Designing a minibinder against an archaeal DUF2769 domain-containing protein

Target sequence: MEGMKDMSEEERTQAIEKIKEVCKTFCGECPSYKGTGETELAFCALGKSNAIKEEKGCLCPSCPITGQMSLRWNYYCTRGAGKEQSAAGNAEK

Starting binder: SPEEEEAERLLIDLKYQSLFLIKKALEKGLPGAERLARKIRNRFRNFIREFKKEVKRAKDLREVLDKWNDKDRDLNQEILKEIMN

A model of the two together, with the target as the first chain:
């Protein structure tokens, strides 16, 4: 998460746990997440999944974390965390 | 083209987002939940219609996609606030 780089490790851990609590109610409904066997969450902060391979639809815009953390990307589960996708976009410039 | 593929993917995303938010609105069980659900359906239907029009006449499809990805995010977040209130 791009807004987390100034936090202590303790603050980052707490923020990630809060993100995961929200994710339980959104990723479980996600057409790209369901049926993959994936059990991890918070891909927007932690990085892409090893299990999710197909982009069948993305609910990240519907997630409260998107607004709270000013996330600008999608498909974090297949493409990487917000910071990774922002770095790739900057490199393309 | 990568831009055309992205446009088709956005249409798929919008359909799932609409269904998800409609489900959340109905799960509230409060008076007005059915009206909110219809409002959500109509907002996404109109959004998709306008997006398709802009894609069709786009001179720069990348510019359209950047604009409409932002609009998609804003639409979802606005509706989410309505559901949570």
């Amino acid at each position: 998460m791009e807004g987390m780089k100034d936090m202590s490790e303790e603050e980052r851990t707490q923020a990630i746990e809060k993100i995961k609590e929200v994710c339980k109610t959104f990723c479980g409904e996600c057409p790209s997440y369901k049926g993959t066997g994936e059990t991890e969450l918070a891909f927007c902060a932690l990085g892409k999944s090893n299990a999710i391979k197909e982009e069948k639809g993305c609910l990240c815009p519907s997630c409260p974390i998107t607004g709270q953390m000013s996330l600008r990307w999608n498909y974090y589960c297949t493409r990487g965390a917000g910071k990774e996708q922002s770095a790739a976009g900057n490199a393309e410039k | 083209s990568p831009e055309e593929e992205e446009a088709e993917r956005l249409l798929i995303d919008l359909k799932y987002q609409s269904l998800f938010l409609i489900k959340k609105a109905l799960e509230k069980g409060l008076p007005g939940a059915e009206r909110l659900a219809r409002k959500i359906r109509n907002r996404f239907r109109n959004f998709i219609r306008e997006f398709k029009k802009e894609v069709k006449r786009a001179k720069d499809l990348r510019e359209v996609l950047d604009k409409w990805n932002d609009k998609d995010r804003d639409l979802n977040q606005e509706i989410l606030k309505e559901i949570m209130n």

Every structure and outcome here reflects a computed prediction of the interface, not a laboratory measurement.

Step 1. Q: How does K23E, in the binder's first helix, compare with the starting design?

A: It ranks about the same, so the starting design remains the incumbent. K23 forms a salt bridge with target E29, whereas E23 has no stable partner. Since even reversing the charge makes little difference, this bridge appears dispensable.

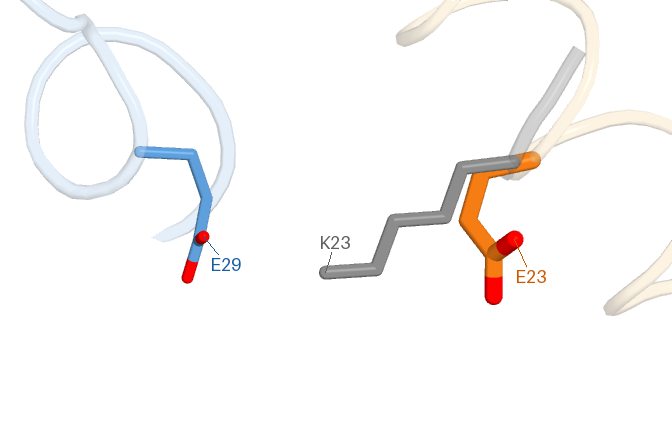
K23E beside target E29, with the old side chain in gray, the new one in orange and target residues in blue. Dashes in these pictures mark polar contacts in a single prediction; the text counts only contacts that most of the models share.

Step 2. Q: What does N76S do in the third helix?

A: It is predicted to be neutral and is not kept. N76 lies against target P61 and S62 and hydrogen-bonds to S62. The shorter serine retains only the P61 contact, suggesting that the bond to S62 contributes little.

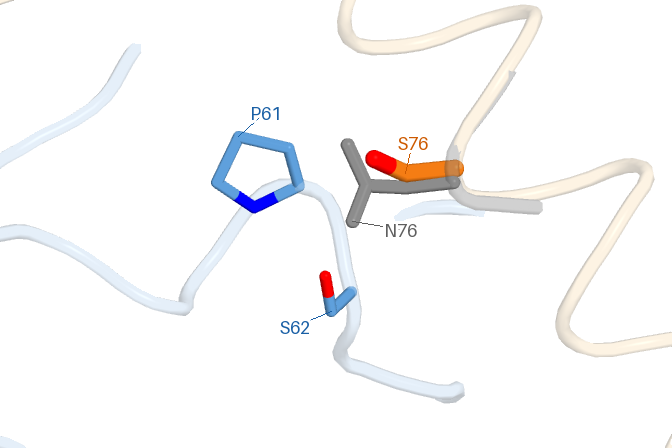
N76S with target P61 and S62.

Step 3. Q: How does D13F fare in the first helix?

A: It ranks far worse, and no reliable binding arrangement emerges. D13 nestles against target C58 and Y75, hydrogen-bonding to the C58 backbone and to Y75. A phenyl ring can make neither bond and is probably too bulky for this polar site.

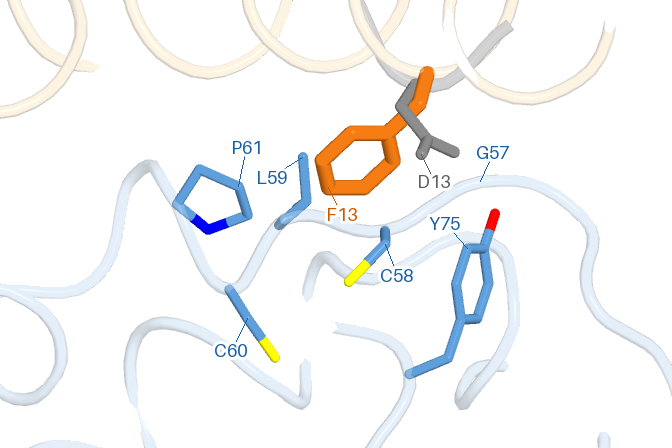
D13F overlaid on the incumbent's pose, near target G57, C58 and Y75.

Step 4. Q: What follows from N76F in the third helix?

A: Predicted affinity is much lower, and the binder's placement becomes uncertain. Serine gives up the hydrogen bond to target S62 without penalty, so the likelier problem is fitting a large ring beside target P61 and S62.

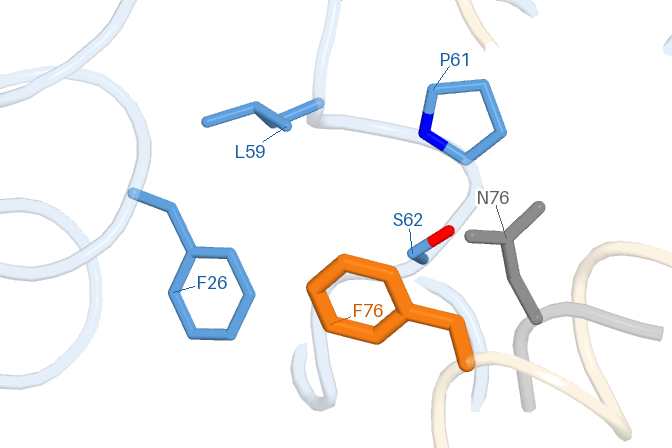
N76F with target F26, L59, P61 and S62.

Step 5. Q: How does the first-helix pair D13E/Q17Y rank?

A: Far lower, with no dependable model of the complex. In the incumbent, both D13 and Q17 hydrogen-bond to the target's C58 backbone, and Q17 also rests on target P61. Longer or bulkier side chains could upset this geometry, but this step cannot separate the two substitutions.

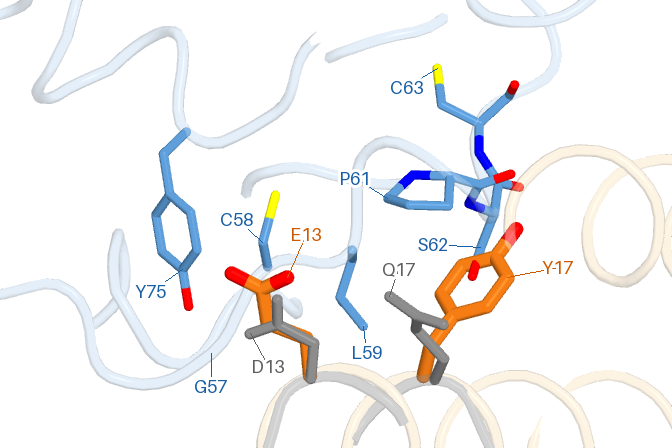
D13E/Q17Y overlaid on the incumbent's pose, near target C58, P61 and Y75.

Step 6. Q: What is the effect of D72F in the third helix?

A: It is predicted to be strongly deleterious, leaving the docking unresolved. D72 only grazes target P61, so lost contacts hardly explain the result. The ring may crowd the interface or disturb the binder's own helices.

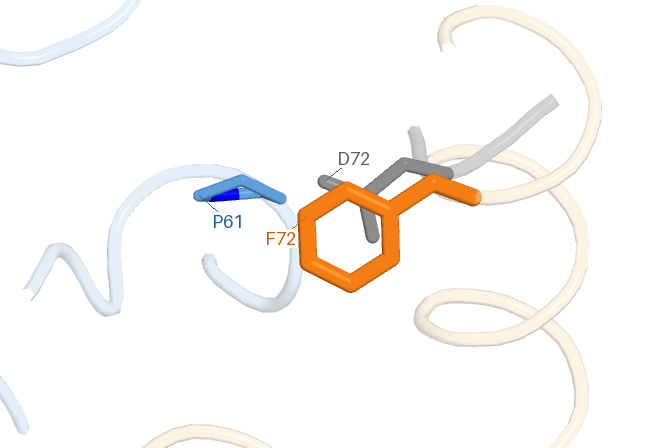
D72F beside target P61.

Step 7. Q: Where does D13T, in the first helix, stand against the incumbent?

A: It ranks worse. Threonine still hydrogen-bonds to the target's C58 backbone and Y75, but no longer packs against Y75. Binder R9, Q17 and Q77 also lose their packing with target Y75, P61 and G67, respectively. Aspartate's shape or charge may therefore help seat the wider interface.

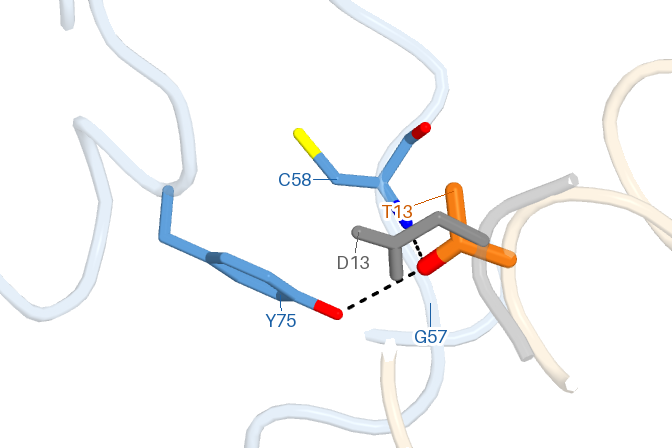
D13T with target G57, C58 and Y75.

Step 8. Q: What happens with R73K in the third helix?

A: Predicted affinity is about unchanged, and the incumbent stays. Like arginine, lysine touches target T66 and hydrogen-bonds to the backbone of target R72. It adds packing with target P61, R72 and W73, without evident benefit. Either long, positive side chain seems to serve.

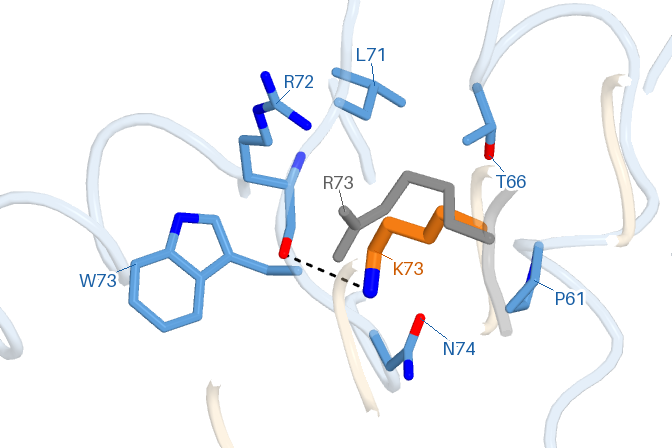
R73K with target P61, T66, R72 and W73.

Step 9. Q: How does D13E/F20V perform in the first helix?

A: The pair ranks far worse and yields no trustworthy pose. Glutamate lengthens the side chain that bonds to target C58 and Y75, while valine replaces a ring lying against target F26, E29, L59 and S62. D13E is shared with step 5, making it a suspect, though neither step isolates it.

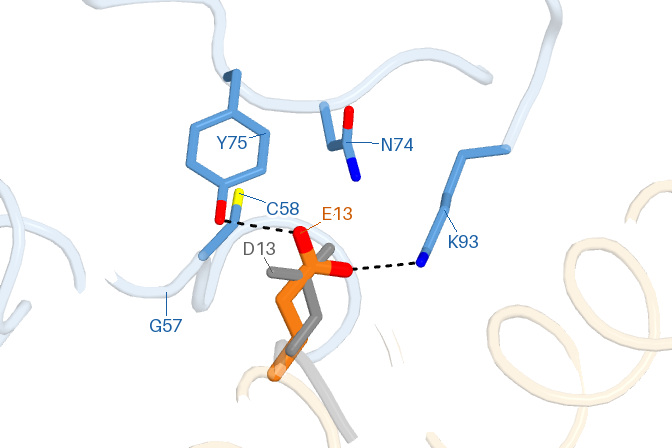
D13E with target G57, C58 and Y75.

Step 10. Q: What does Q77R do in the third helix?

A: It lowers predicted affinity. Q77 hydrogen-bonds to the backbones of target P61, C63 and G67 and packs against T66 and G67. Arginine keeps only the packing with G67, and binder R73 loses touch with target T66. Glutamine's amide, which both donates and accepts hydrogen bonds, seems better matched to this stretch of backbone.

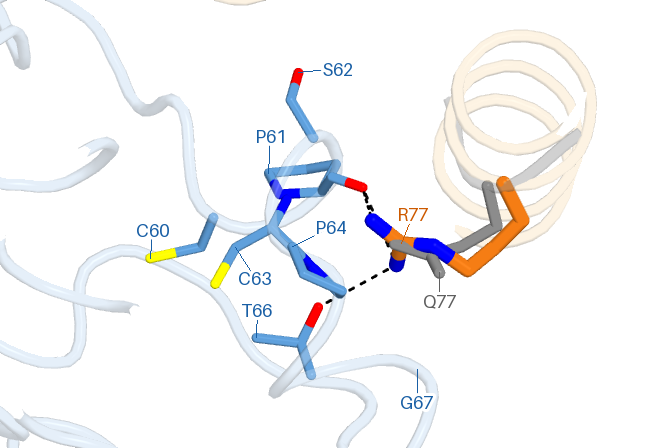
Q77R with target P61, C63, T66 and G67.

Step 11. Q: How does F20H fare in the first helix?

A: It ranks better and becomes the incumbent. Histidine preserves the contacts with target F26, E29 and L59, drops S62, and hydrogen-bonds to the target's T25 backbone. Binder K24 now bonds to target T25 and lies against F26, while binder Q77 stops packing on target G67. The smaller side chain may let this helix settle more favorably.

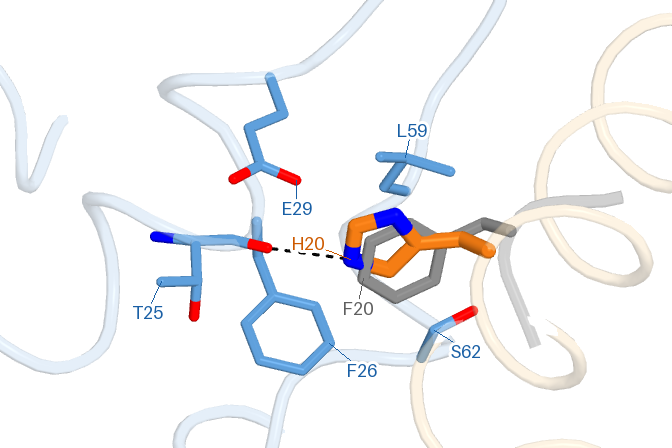
F20H with target T25, F26, E29, L59 and S62.

Step 12. Q: What follows from I12V/K23F in the first helix?

A: The pair ranks far lower than the incumbent, with no credible bound arrangement. I12 merely brushes target K56 and G57, and step 1 suggests that K23's bridge to target E29 is expendable. The old contacts thus explain little, and neither substitution can be singled out.

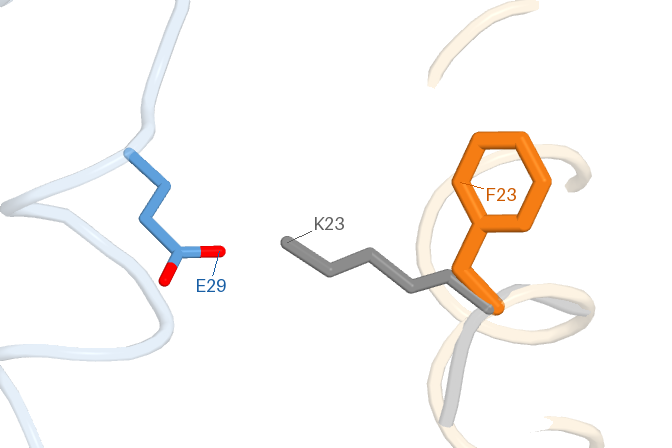
K23F overlaid on the incumbent's pose, beside target E29.

Step 13. Q: How does K24G/L80D, spanning the first and third helices, compare?

A: Predicted affinity falls sharply, and the binder cannot be placed with confidence. Glycine removes the side chain that meets target T25 and F26, and tends to destabilize helices. Aspartate puts a charge where L80 makes a nonpolar contact with target P64. Either or both could be responsible.

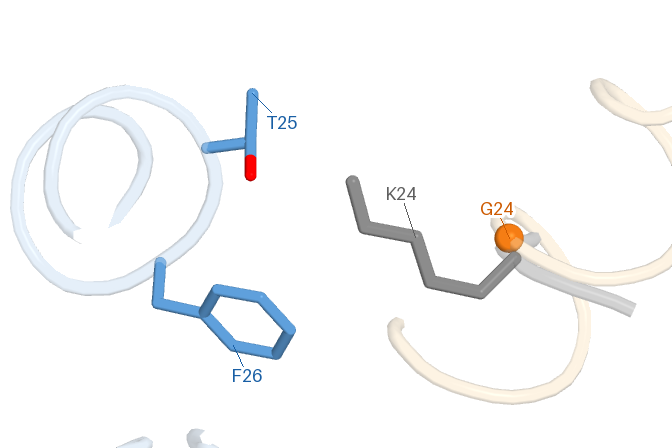
K24G overlaid on the incumbent's pose, near target T25 and F26.

Step 14. Q: What is the effect of H20V in the first helix?

A: It is predicted to be neutral, so H20 stays. Valine packs against target F26 and L59 but loses E29 and the bond to the T25 backbone. Neither a ring nor that bond appears necessary; what histidine and valine share is being smaller than phenylalanine. This variant differs from that of step 9 only in retaining D13, which points to D13E as the cause of that drop.

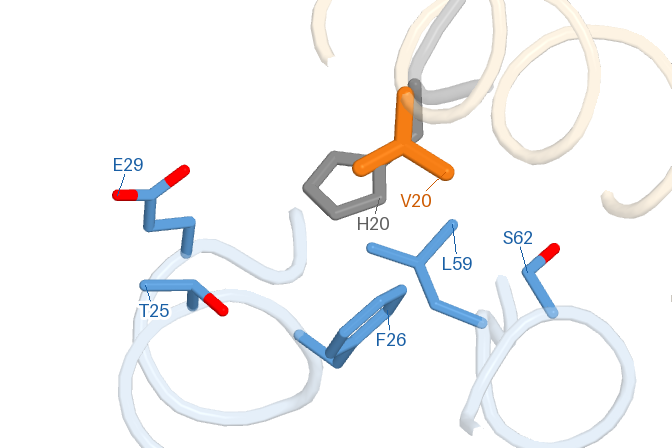
H20V with target T25, F26, E29 and L59.

Step 15. Q: How does E34K/K53R perform in the second helix?

A: It ranks higher, and both substitutions pass into the incumbent. Neither position has a lasting contact with the target before or after, so direct contacts do not explain the gain. Greater positive charge or an effect on the binder's fold might contribute, but the individual roles are unknown.

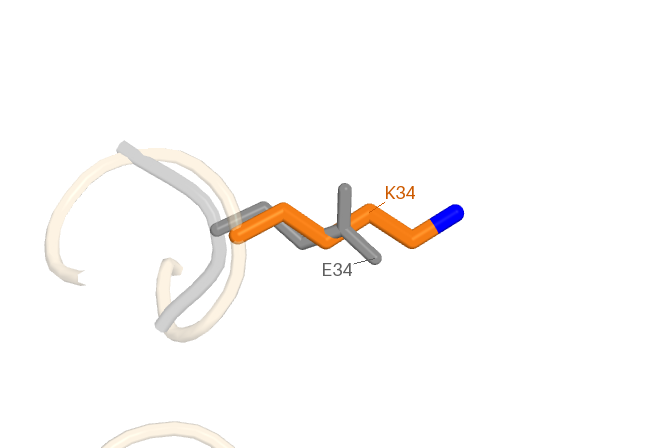
E34K, with no target residue close enough to be drawn.

Step 16. Q: What happens with K24W in the first helix?

A: It ranks worse and is not adopted. Tryptophan keeps the contact with target F26 and reaches P64, but loses lysine's hydrogen bond to target T25. The added bulk apparently does not make up for losing a flexible, charged hydrogen-bond donor.

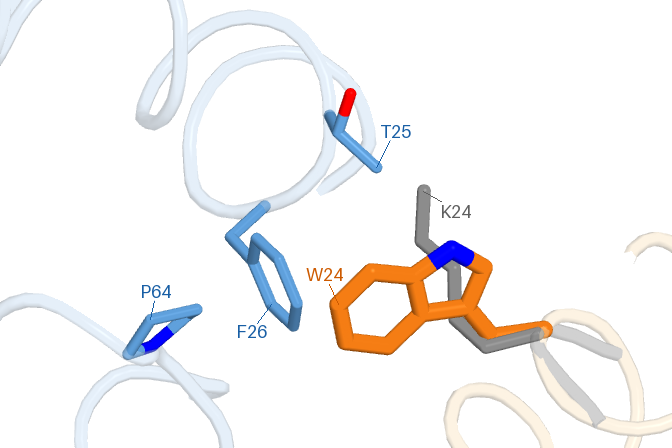
K24W with target T25, F26 and P64.

The best design overall comes from step 15. It carries F20H/E34K/K53R, ranks far better than the starting design, and has a confidently predicted interface.

Final binder: SPEEEEAERLLIDLKYQSLHLIKKALEKGLPGAKRLARKIRNRFRNFIREFKREVKRAKDLREVLDKWNDKDRDLNQEILKEIMN

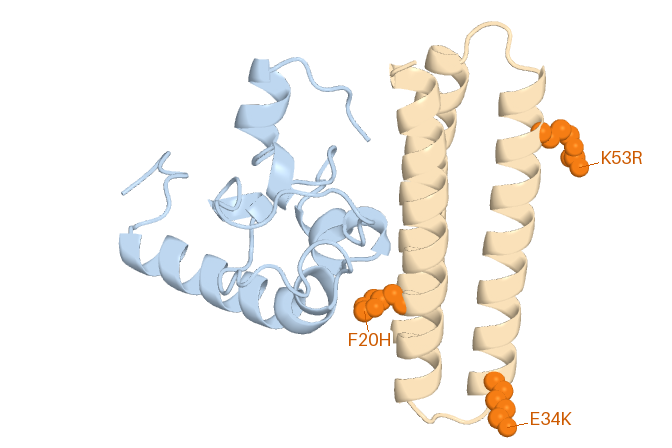
The final complex, with the target in pale blue, the binder in pale orange and side chains that differ from the start as orange spheres.

For this target, the predictions favor a binder whose first and third helices present well-fitted polar groups to the backbone from C58 to G67. Binder position 13 is best served by aspartate, bonding to target C58 and Y75, and position 77 by glutamine, bonding to the target's P61, C63 and G67 backbones. Binder Q17 also bonds to target C58, and L80 covers target P64, although neither is changed alone. Near target T25, F26 and L59, the predictions favor histidine or valine at binder position 20, and lysine over tryptophan at 24.

There is some latitude elsewhere in the binder: position 23 accepts lysine or glutamate, 73 arginine or lysine, and 76 asparagine or serine. The second helix benefits from K34 and R53 together, for unclear reasons. The predictions argue against phenylalanine at 13, 72 or 76, glutamate or threonine at 13, and arginine at 77.